Researcher: The target is a DUF234 domain-containing protein from unclassified Methanosarcinales, and the binder is a nanobody.

Target sequence: MSNRFDRIGKWWHRDKEIDLVALNEKSREILFIECKWKDMSPGAAKRELGKLEEKSEHVLYDSNKKDFGLIAKSIDKKEDLRQAGYLVMDLSDFRSKIG

Starting nanobody: QVQLQESGGGLVQAGGSLRLSCAASGSIFAVLLMGWYRQAPGKQRELVAHSSSSGDTDYADSVKGRFTISRDNAKNTVYLQMNSLKPEDTAVYYCNALAFNRGEPIDFYWGQGTQVTVSS

Folding the sequences together gives this model.
């Protein structure tokens, strides 16, 4: 995940929330991330990403590129989701830093 | 740089209670997950509890029903209420956080640890 984003925060509108919205205002790239700290089957992960995509449609911003991510305790078959263009991470991606 | 500062450790008799606190500070954009790990002498560091920014929690089986994690998202602070303490809970308790800060990728950060000692 790049550190070139210059505006970052939580987004909410009525009963909808997105845990992280990161924006590069110069390139107009926007990244949406949900964090669900549980074990995720491939189906569950796809459903959460789909919900994130639907929620993102309420974020009024003229973007050149939208990316979507999910961080969870574990995500089964992560590489399939990565090949589909999603930014997915779980505890195993941080194992060396947890010690 | 993200810095985690633990407090609230100490010596307590079995059956007693302690409350640990950990505040994250520095150039922080977002804190997605905060939690506690512990390490007893001669043992591997183990998860005690995590709390996400959305309120999801996870506990080690050995502490369920006795320990409660909570957090104050406005202060980037996590708490661990430890009740019914046992000698087996004796360990160094480490705060950790999954955080996004300026100039760095999303990563886990660790505190220096606070000693909890439970005497029989």
């Amino acid at each position: 995940m790049s550190n070139r984003f210059d505006r970052i925060g939580k987004w909410w509108h009525r009963d909808k929330e997105i845990d992280l919205v990161a924006l590069n205002e110069k390139s107009r790239e926007i990244l949406f991330i949900e964090c669900k700290w549980k074990d995720m089957s491939p189906g569950a992960a796809k459903r959460e990403l789909g919900k994130l995509e639907e929620k993102s449609e309420h974020v009024l911003y003229d973007s050149n590129k939208k990316d979507f991510g999910l961080i969870a305790k574990s995500i089964d078959k992560k590489e399939d989701l990565r090949q589909a263009g999603y930014l997915v991470m779980d505890l195993s991606d941080f194992r060396s830093k947890i010690g | 740089q993200v810095q985690l500062q633990e407090s609230g450790g100490g010596l307590v008799q079995a059956g007693g209670s302690l409350r640990l606190s950990c505040a994250a500070s520095g150039s922080i954009f977002a804190v997605l997950l905060m939690g506690w790990y512990r390490q007893a002498p001669g043992k591997q560091r183990e998860l005690v509890a995590h709390s996400s920014s959305s309120g999801d929690t996870d506990y080690a089986d050995s502490v369920k029903g006795r320990f409660t994690i909570s957090r104050d998202n406005a202060k980037n602070t996590v708490y661990l209420q430890m009740n019914s303490l046992k000698p087996e809970d004796t360990a160094v308790y480490y705060c950790n956080a999954l955080a996004f800060n300026r100039g760095e990728p999303i990563d886990f950060y660790w505190g220096q640890g606070t000693q909890v000692t439970v005497s029989s």

What is the site like?

Modeller: It combines hydrophobic residues from strands and helices with loops bearing a tryptophan and several lysines. Every structure and outcome here is a computed prediction, with nothing measured experimentally. Numbering runs sequentially along each chain, without an antibody scheme. Each step edits the parent, meaning the best nanobody so far.

Researcher: What does Leu33→Asn do?

Modeller: Leu33, in CDR1, rests against target Trp37. The variant underperforms the parent by a wide margin in silico and has no reliable placement on the target. A polar amide is probably a poor substitute for leucine against the indole ring.

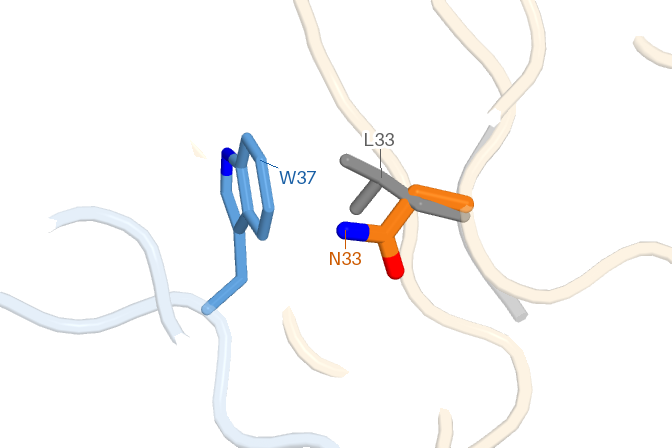
Leu33→Asn beside target Trp37, with the old side chain gray, the new one orange and target residues blue. In every panel, a dashed line is a polar contact in that particular model; the text counts only contacts that most of the models share.

Researcher: And Phe29→His/Asp58→Asn/Pro105→Tyr?

Modeller: Phe29 touches target Ile8, Asp58 forms a salt bridge with target Lys73, and Pro105 has no consistent partner. This combination underperforms, and its pose is uncertain. Losing the charge pair or the hydrophobic contact could be responsible, but the edits cannot be separated.

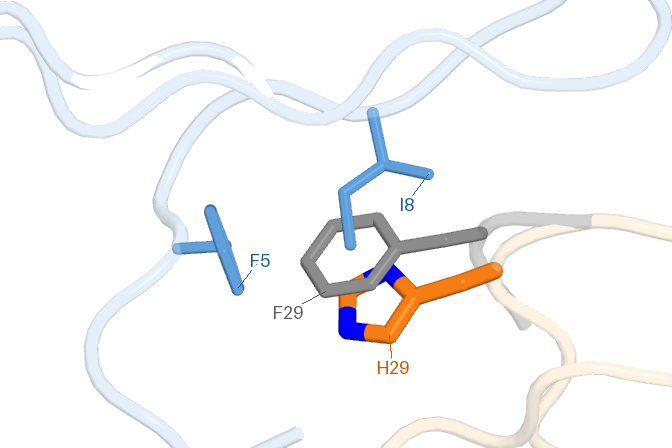
Phe29→His with target Phe5 and Ile8.

Researcher: What about Ile106→Ser/Asp107→Thr/Phe108→Val, in CDR3?

Modeller: Ile106 grazes target Ile71 and Phe94, Asp107 pairs with target Lys97, and Phe108 lies among target Trp37, Leu91, Phe94 and Ile98. In silico, the variant underperforms badly. No dependable pose emerges, perhaps because smaller side chains leave the hydrophobic patch uncovered while the acidic charge also disappears.

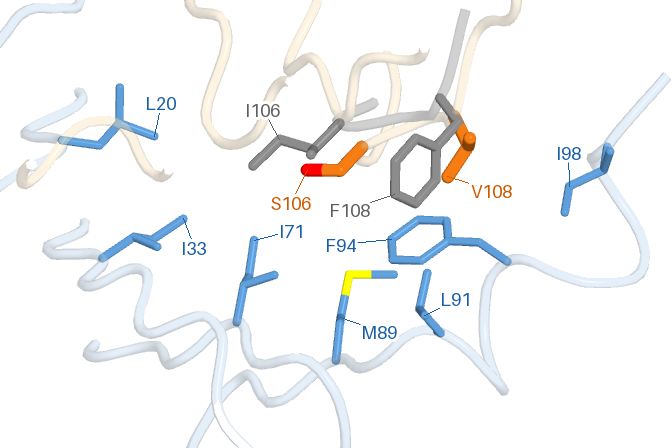
Phe108→Val and Ile106→Ser near target Ile71, Leu91, Phe94 and Ile98.

Researcher: How does Leu98→Phe/Gly103→Leu/Ile106→Ala fare?

Modeller: Binder Leu98 sits against target Ile71 and Phe94, which Ile106 also brushes, while Gly103 has no stable contact. It greatly underperforms the parent, without a trustworthy pose. Crowding at 98, reduced flexibility at 103 and lost bulk at 106 are all possible causes.

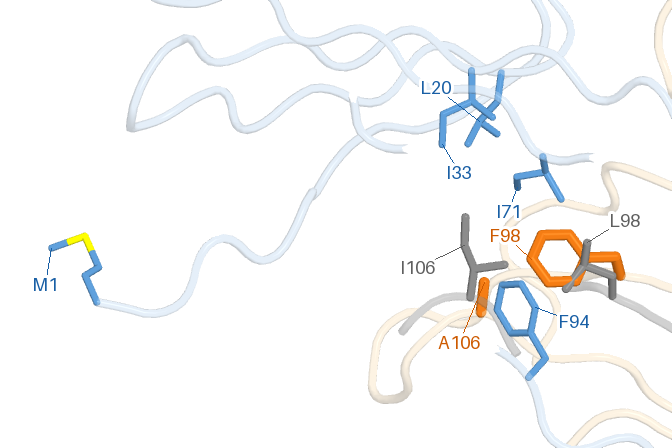
Leu98→Phe and Ile106→Ala near target Ile33, Ile71 and Phe94.

Researcher: What happens with Ser53→Asn, in CDR2?

Modeller: Ser53 just reaches target Lys10 and Asp19. The result is about level with the parent, so the edit is not kept. Asn53 hydrogen-bonds through its backbone to target Lys10 and also bonds to the target Asp19 backbone. However, binder His50 loses its hydrogen bond to target Trp37, and binder Asp58 its salt bridge, so gains and losses may cancel.

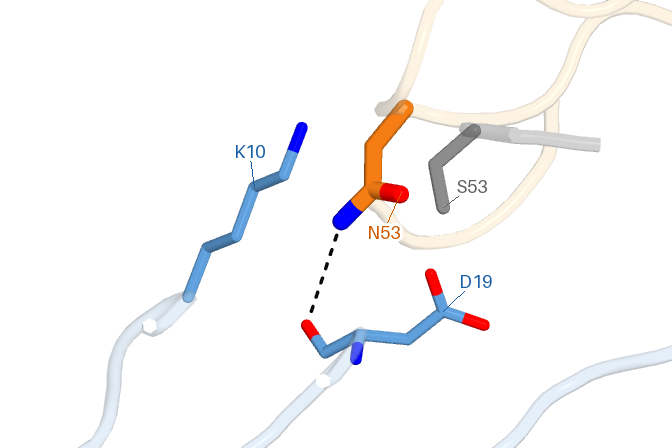
Ser53→Asn with target Lys10 and Asp19.

Researcher: And Ile28→Asp/Ser53→Arg?

Modeller: Ile28 has no regular partner, and Ser53 has those same light contacts. This pair outperforms by a wide margin in silico and becomes the parent. Arg53 forms salt bridges with target Glu17 and Asp19, while Asp28 only skims target Ile8. Binder Asp56 gains packing and a backbone hydrogen bond at target Trp37, though binder Phe29 and Trp110 lose some packing. Matching the acidic patch with a positive charge is a plausible explanation, but neither edit is isolated.

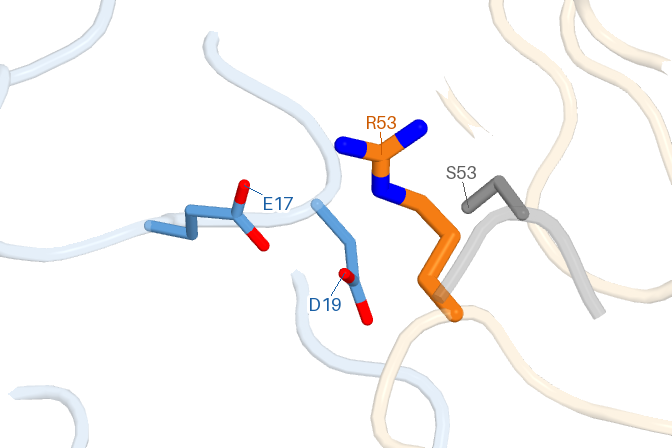
Ser53→Arg with target Glu17 and Asp19.

Researcher: What comes of Leu33→Asp/Asp56→Glu/Phe100→Tyr?

Modeller: Leu33 and Asp56 both engage target Trp37, Asp56 also meets target Lys36, and Phe100 covers target Ile8 and Leu20. The variant heavily underperforms the new parent and cannot be placed with confidence. A charge against the tryptophan is a reasonable suspect, given the Asn33 result, although the other edits may contribute.

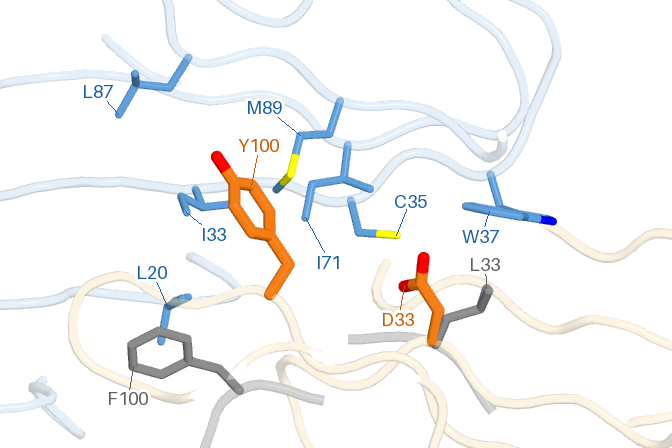
Phe100→Tyr and Leu33→Asp, overlaid on the parent's pose, near target Leu20, Cys35 and Trp37.

Researcher: How about Ser54→Gln/Ile106→Tyr?

Modeller: Ser54 lightly touches target Cys35 and Lys36, and Ile106 now rests on target Ile71 and Phe94. This step underperforms in silico. Yet Gln54 hydrogen-bonds to target Asp19, Glu34 and Lys36, and Tyr106 additionally reaches target Ile33, Leu87 and Met89. The richer contacts do not explain the outcome.

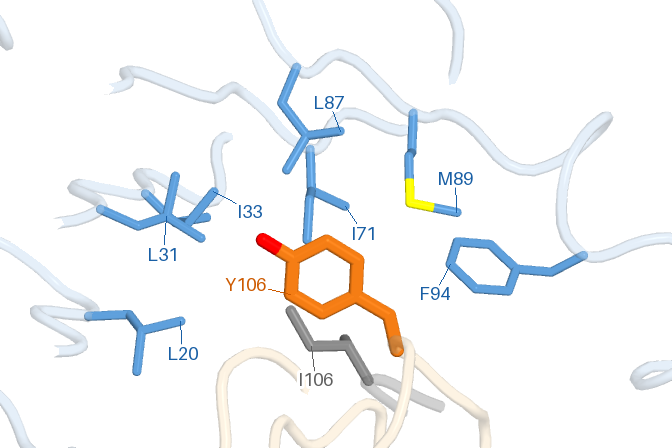
Ile106→Tyr among target Ile33, Ile71, Leu87, Met89 and Phe94.

Researcher: And Leu33→Phe/Gly103→Arg?

Modeller: Leu33 lies against target Trp37, while Gly103 remains unengaged. The pair underperforms severely. Phe33 spreads across target Cys35, Lys36 and Trp37, and Arg103 hydrogen-bonds to target Asn3, but binder Asp56 loses its hold on target Trp37. The larger ring may displace its neighbours.

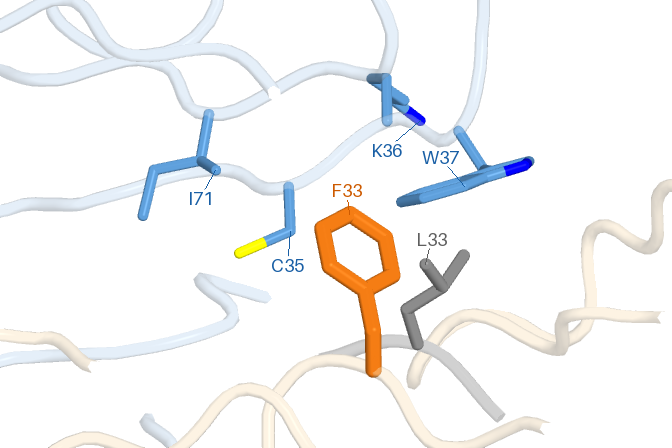
Leu33→Phe with target Cys35, Lys36, Trp37 and Ile71.

Researcher: What does Asp56→Val/Asp107→Ile do?

Modeller: Asp56 contacts target Lys36 and Trp37, bonding to the latter's backbone, and Asp107 hydrogen-bonds to target Ser96. In silico it falls far below the parent, with no reliable pose. Neither new side chain can form hydrogen bonds, which probably matters at one or both positions.

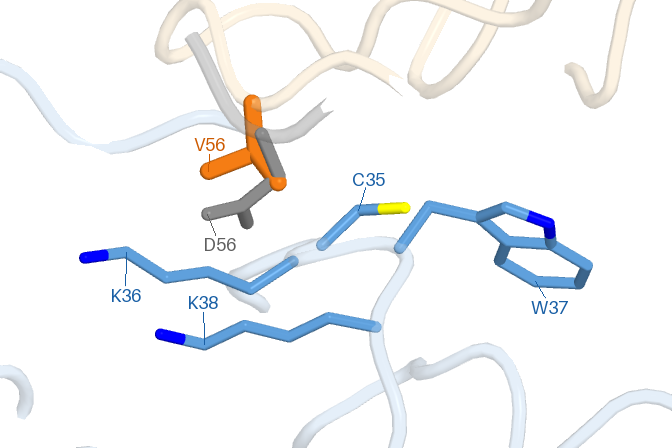
Asp56→Val beside target Lys36, Trp37 and Lys38.

Researcher: What about Phe100→Tyr alone?

Modeller: Phe100 lies on target Ile8 and Leu20. The variant performs about the same, and the parent stays. Tyr100 keeps those contacts, suggesting that the ring does the work and the hydroxyl is tolerated. That points to the edits at 33 or 56 as the trouble in the earlier combination containing Tyr100.

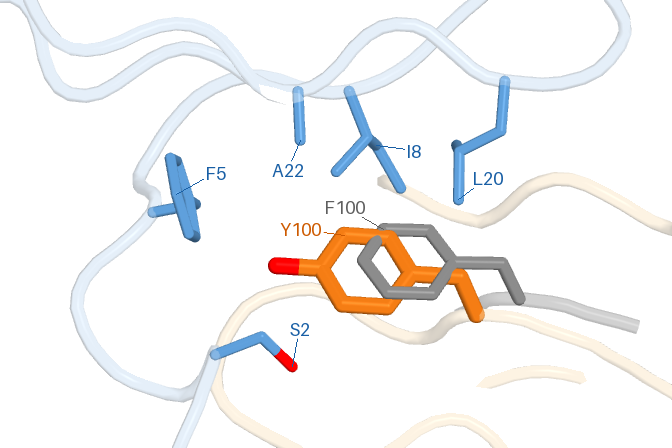
Phe100→Tyr near target Phe5, Ile8 and Leu20.

Researcher: And Ala30→Val/Arg53→Thr/Phe100→Tyr?

Modeller: Ala30 grazes target Leu20, Arg53 pairs with target Glu17 and Asp19, and Phe100 sits as before. The combination outperforms in silico, so all three edits carry forward. Val30 fits against target Ile8, Gly9 and Leu20. Tyr100 hydrogen-bonds to the backbone of target Ser2, and binder Ser54 to that of target Cys35. Thr53 only brushes target Lys10 and Asp19, so the arginine's salt bridges appear dispensable here. Valine's added packing may drive the gain, though it is not isolated.

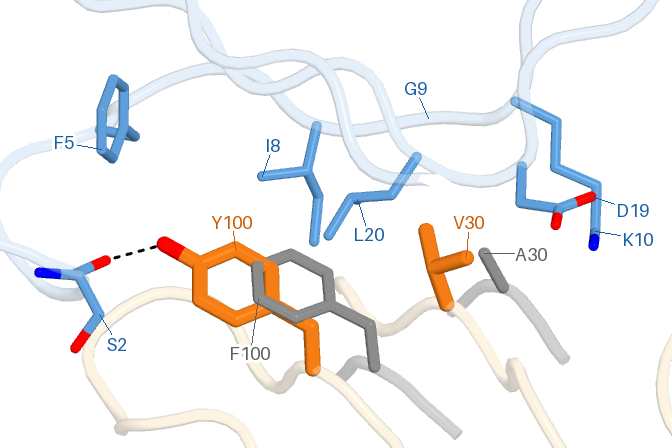
Phe100→Tyr and Ala30→Val with target Ser2, Ile8, Gly9 and Leu20.

Researcher: How does Phe108→Tyr fare?

Modeller: Phe108 nestles against target Leu91 and Phe94. The edit underperforms the parent. Tyr108 retains these contacts and adds target Ile98, while binder Ser54 loses its hydrogen bond. A hydroxyl may be costly to bury against this nonpolar helical surface.

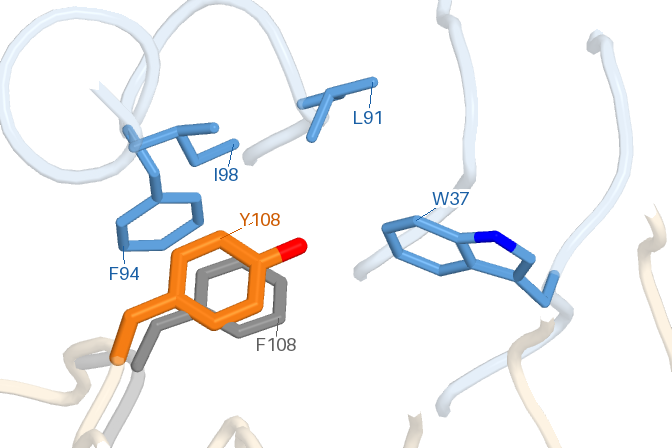
Phe108→Tyr among target Trp37, Leu91, Phe94 and Ile98.

Researcher: What happens with Val30→Ala/Asn101→Ser?

Modeller: Val30 covers target Ile8, Gly9 and Leu20, whereas Asn101 has no lasting contact. The variant underperforms sharply in silico. Ala30 scarcely reaches target Ile8 and Leu20, and Ser101 remains unengaged, although binder Tyr100 gains a bond to the target Phe5 backbone. Lost valine packing is the likelier cause, but an effect of Ser101 on loop shape cannot be excluded.

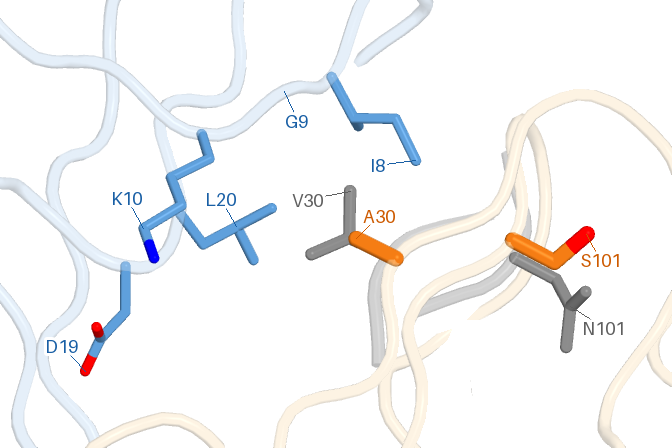
Val30→Ala and Asn101→Ser with target Ile8, Gly9 and Leu20.

Researcher: And Leu32→Ile/Asp56→Asn/Arg102→Met?

Modeller: Leu32 touches target Asp19 and Cys35. Asp56 engages target Lys36 and Trp37 and now forms a salt bridge with target Lys38. Arg102 lies against target Asp6, bonding to its backbone. Together the edits underperform by a large margin. Ile32 keeps only target Cys35, Asn56 merely skims target Lys36, and Met102 stretches along target Asp6, Arg7 and Ile8. Losing the interactions of binder Asp56 plausibly outweighs any gain, though the causes are entangled.

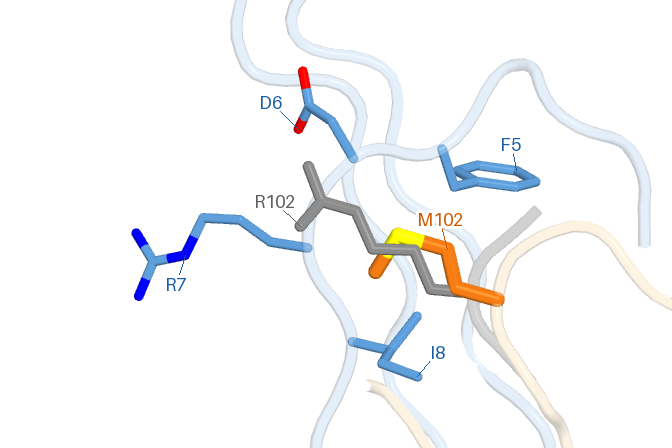
Arg102→Met beside target Asp6, Arg7 and Ile8.

Researcher: What about Asp56→Glu/Asp58→Phe/Ile106→Ser?

Modeller: Asp56 and Asp58 pair with target Lys38 and Lys73 respectively, and Ile106 contacts target Ile71. This design greatly underperforms in silico, and its placement is unresolved. Lengthening one acid, removing the other and shedding a hydrophobic contact could each hurt.

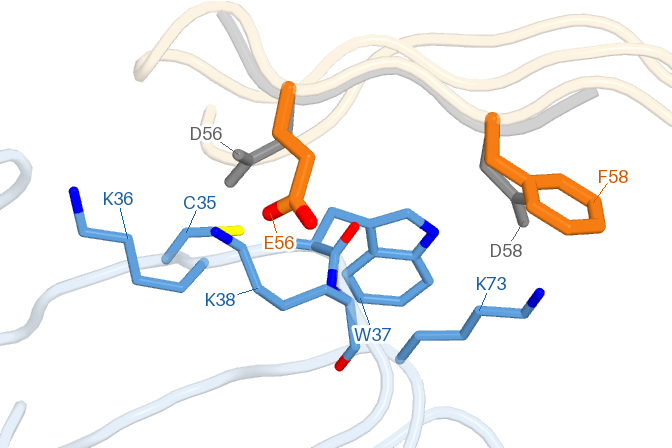
Asp56→Glu and Asp58→Phe, overlaid on the parent's pose, near target Trp37, Lys38 and Lys73.

Researcher: How does Phe29→Tyr/Leu33→Phe do?

Modeller: Phe29 now only brushes target Ile8, and Leu33 still meets target Trp37. Against the parent, it underperforms heavily. Tyr29 stays peripheral, while Phe33 contacts target Cys35 and Trp37. Binder Asp58 gains a hydrogen bond to that tryptophan, but binder His50, Ser54 and Asp56 lose their bonds to this stretch. Both Phe33 variants disturb binder Asp56, which suggests the ring is too bulky.

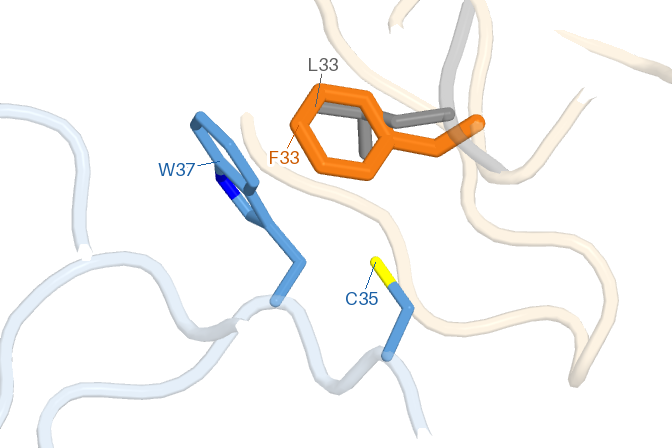
Leu33→Phe with target Cys35 and Trp37.

Researcher: And Arg102→Leu?

Modeller: Arg102 rests on target Asp6 and hydrogen-bonds to its backbone. The edit outperforms the parent in silico and is kept. Leu102 lies along target Asp6, Arg7 and Ile8, though binder His50 loses its hydrogen bond to target Trp37. Broader nonpolar packing probably helps, as may removing a positive charge near target Arg7. Met102 reaches the same residues, so that variant's decline more likely reflects its accompanying edits.

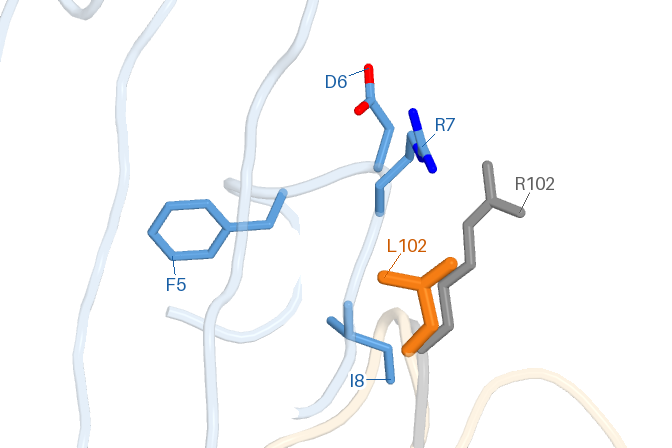
Arg102→Leu beside target Asp6, Arg7 and Ile8.

Researcher: Which design is best overall?

Modeller: The one carrying Ile28→Asp/Ala30→Val/Ser53→Thr/Phe100→Tyr/Arg102→Leu. It far outperforms the starting nanobody in silico, and its interface is confidently predicted.

Final sequence: QVQLQESGGGLVQAGGSLRLSCAASGSDFVVLLMGWYRQAPGKQRELVAHSSTSGDTDYADSVKGRFTISRDNAKNTVYLQMNSLKPEDTAVYYCNALAYNLGEPIDFYWGQGTQVTVSS

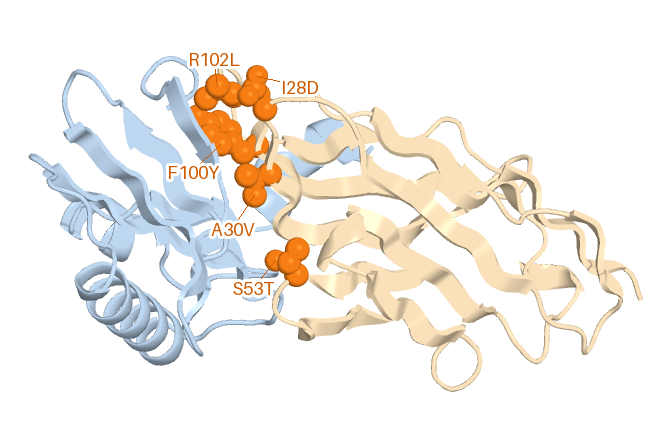
The whole final complex, with the target pale blue, the binder pale orange and side chains that differ from the start as orange spheres.

Researcher: So what does this target want from a binder?

Modeller: The predictions favor hydrophobic coverage bordered by acidic side chains. Around target Ile8 and Leu20, that means binder Val30, Leu102 and an aromatic ring at 100. Across target Ile71, Leu91, Phe94 and Ile98, it means binder Leu98, Ile106 and Phe108, supported by framework Tyr37 and Trp110. Against target Trp37, they favor a medium-sized aliphatic residue, binder Leu33. Binder Asp56, Asp58 and Asp107 complement target Lys38, Lys73 and Lys97 respectively, while binder position 53 accepts varied chemistry.

They disfavor a polar residue at binder position 33 and a hydroxyl on the ring at 108. With less certainty, because the edits come in groups, they also argue against an aromatic at 33, shrinking Val30 or replacing Asp56. Extra contacts alone do not ensure better predicted binding, especially when they disturb the arrangement around target Trp37.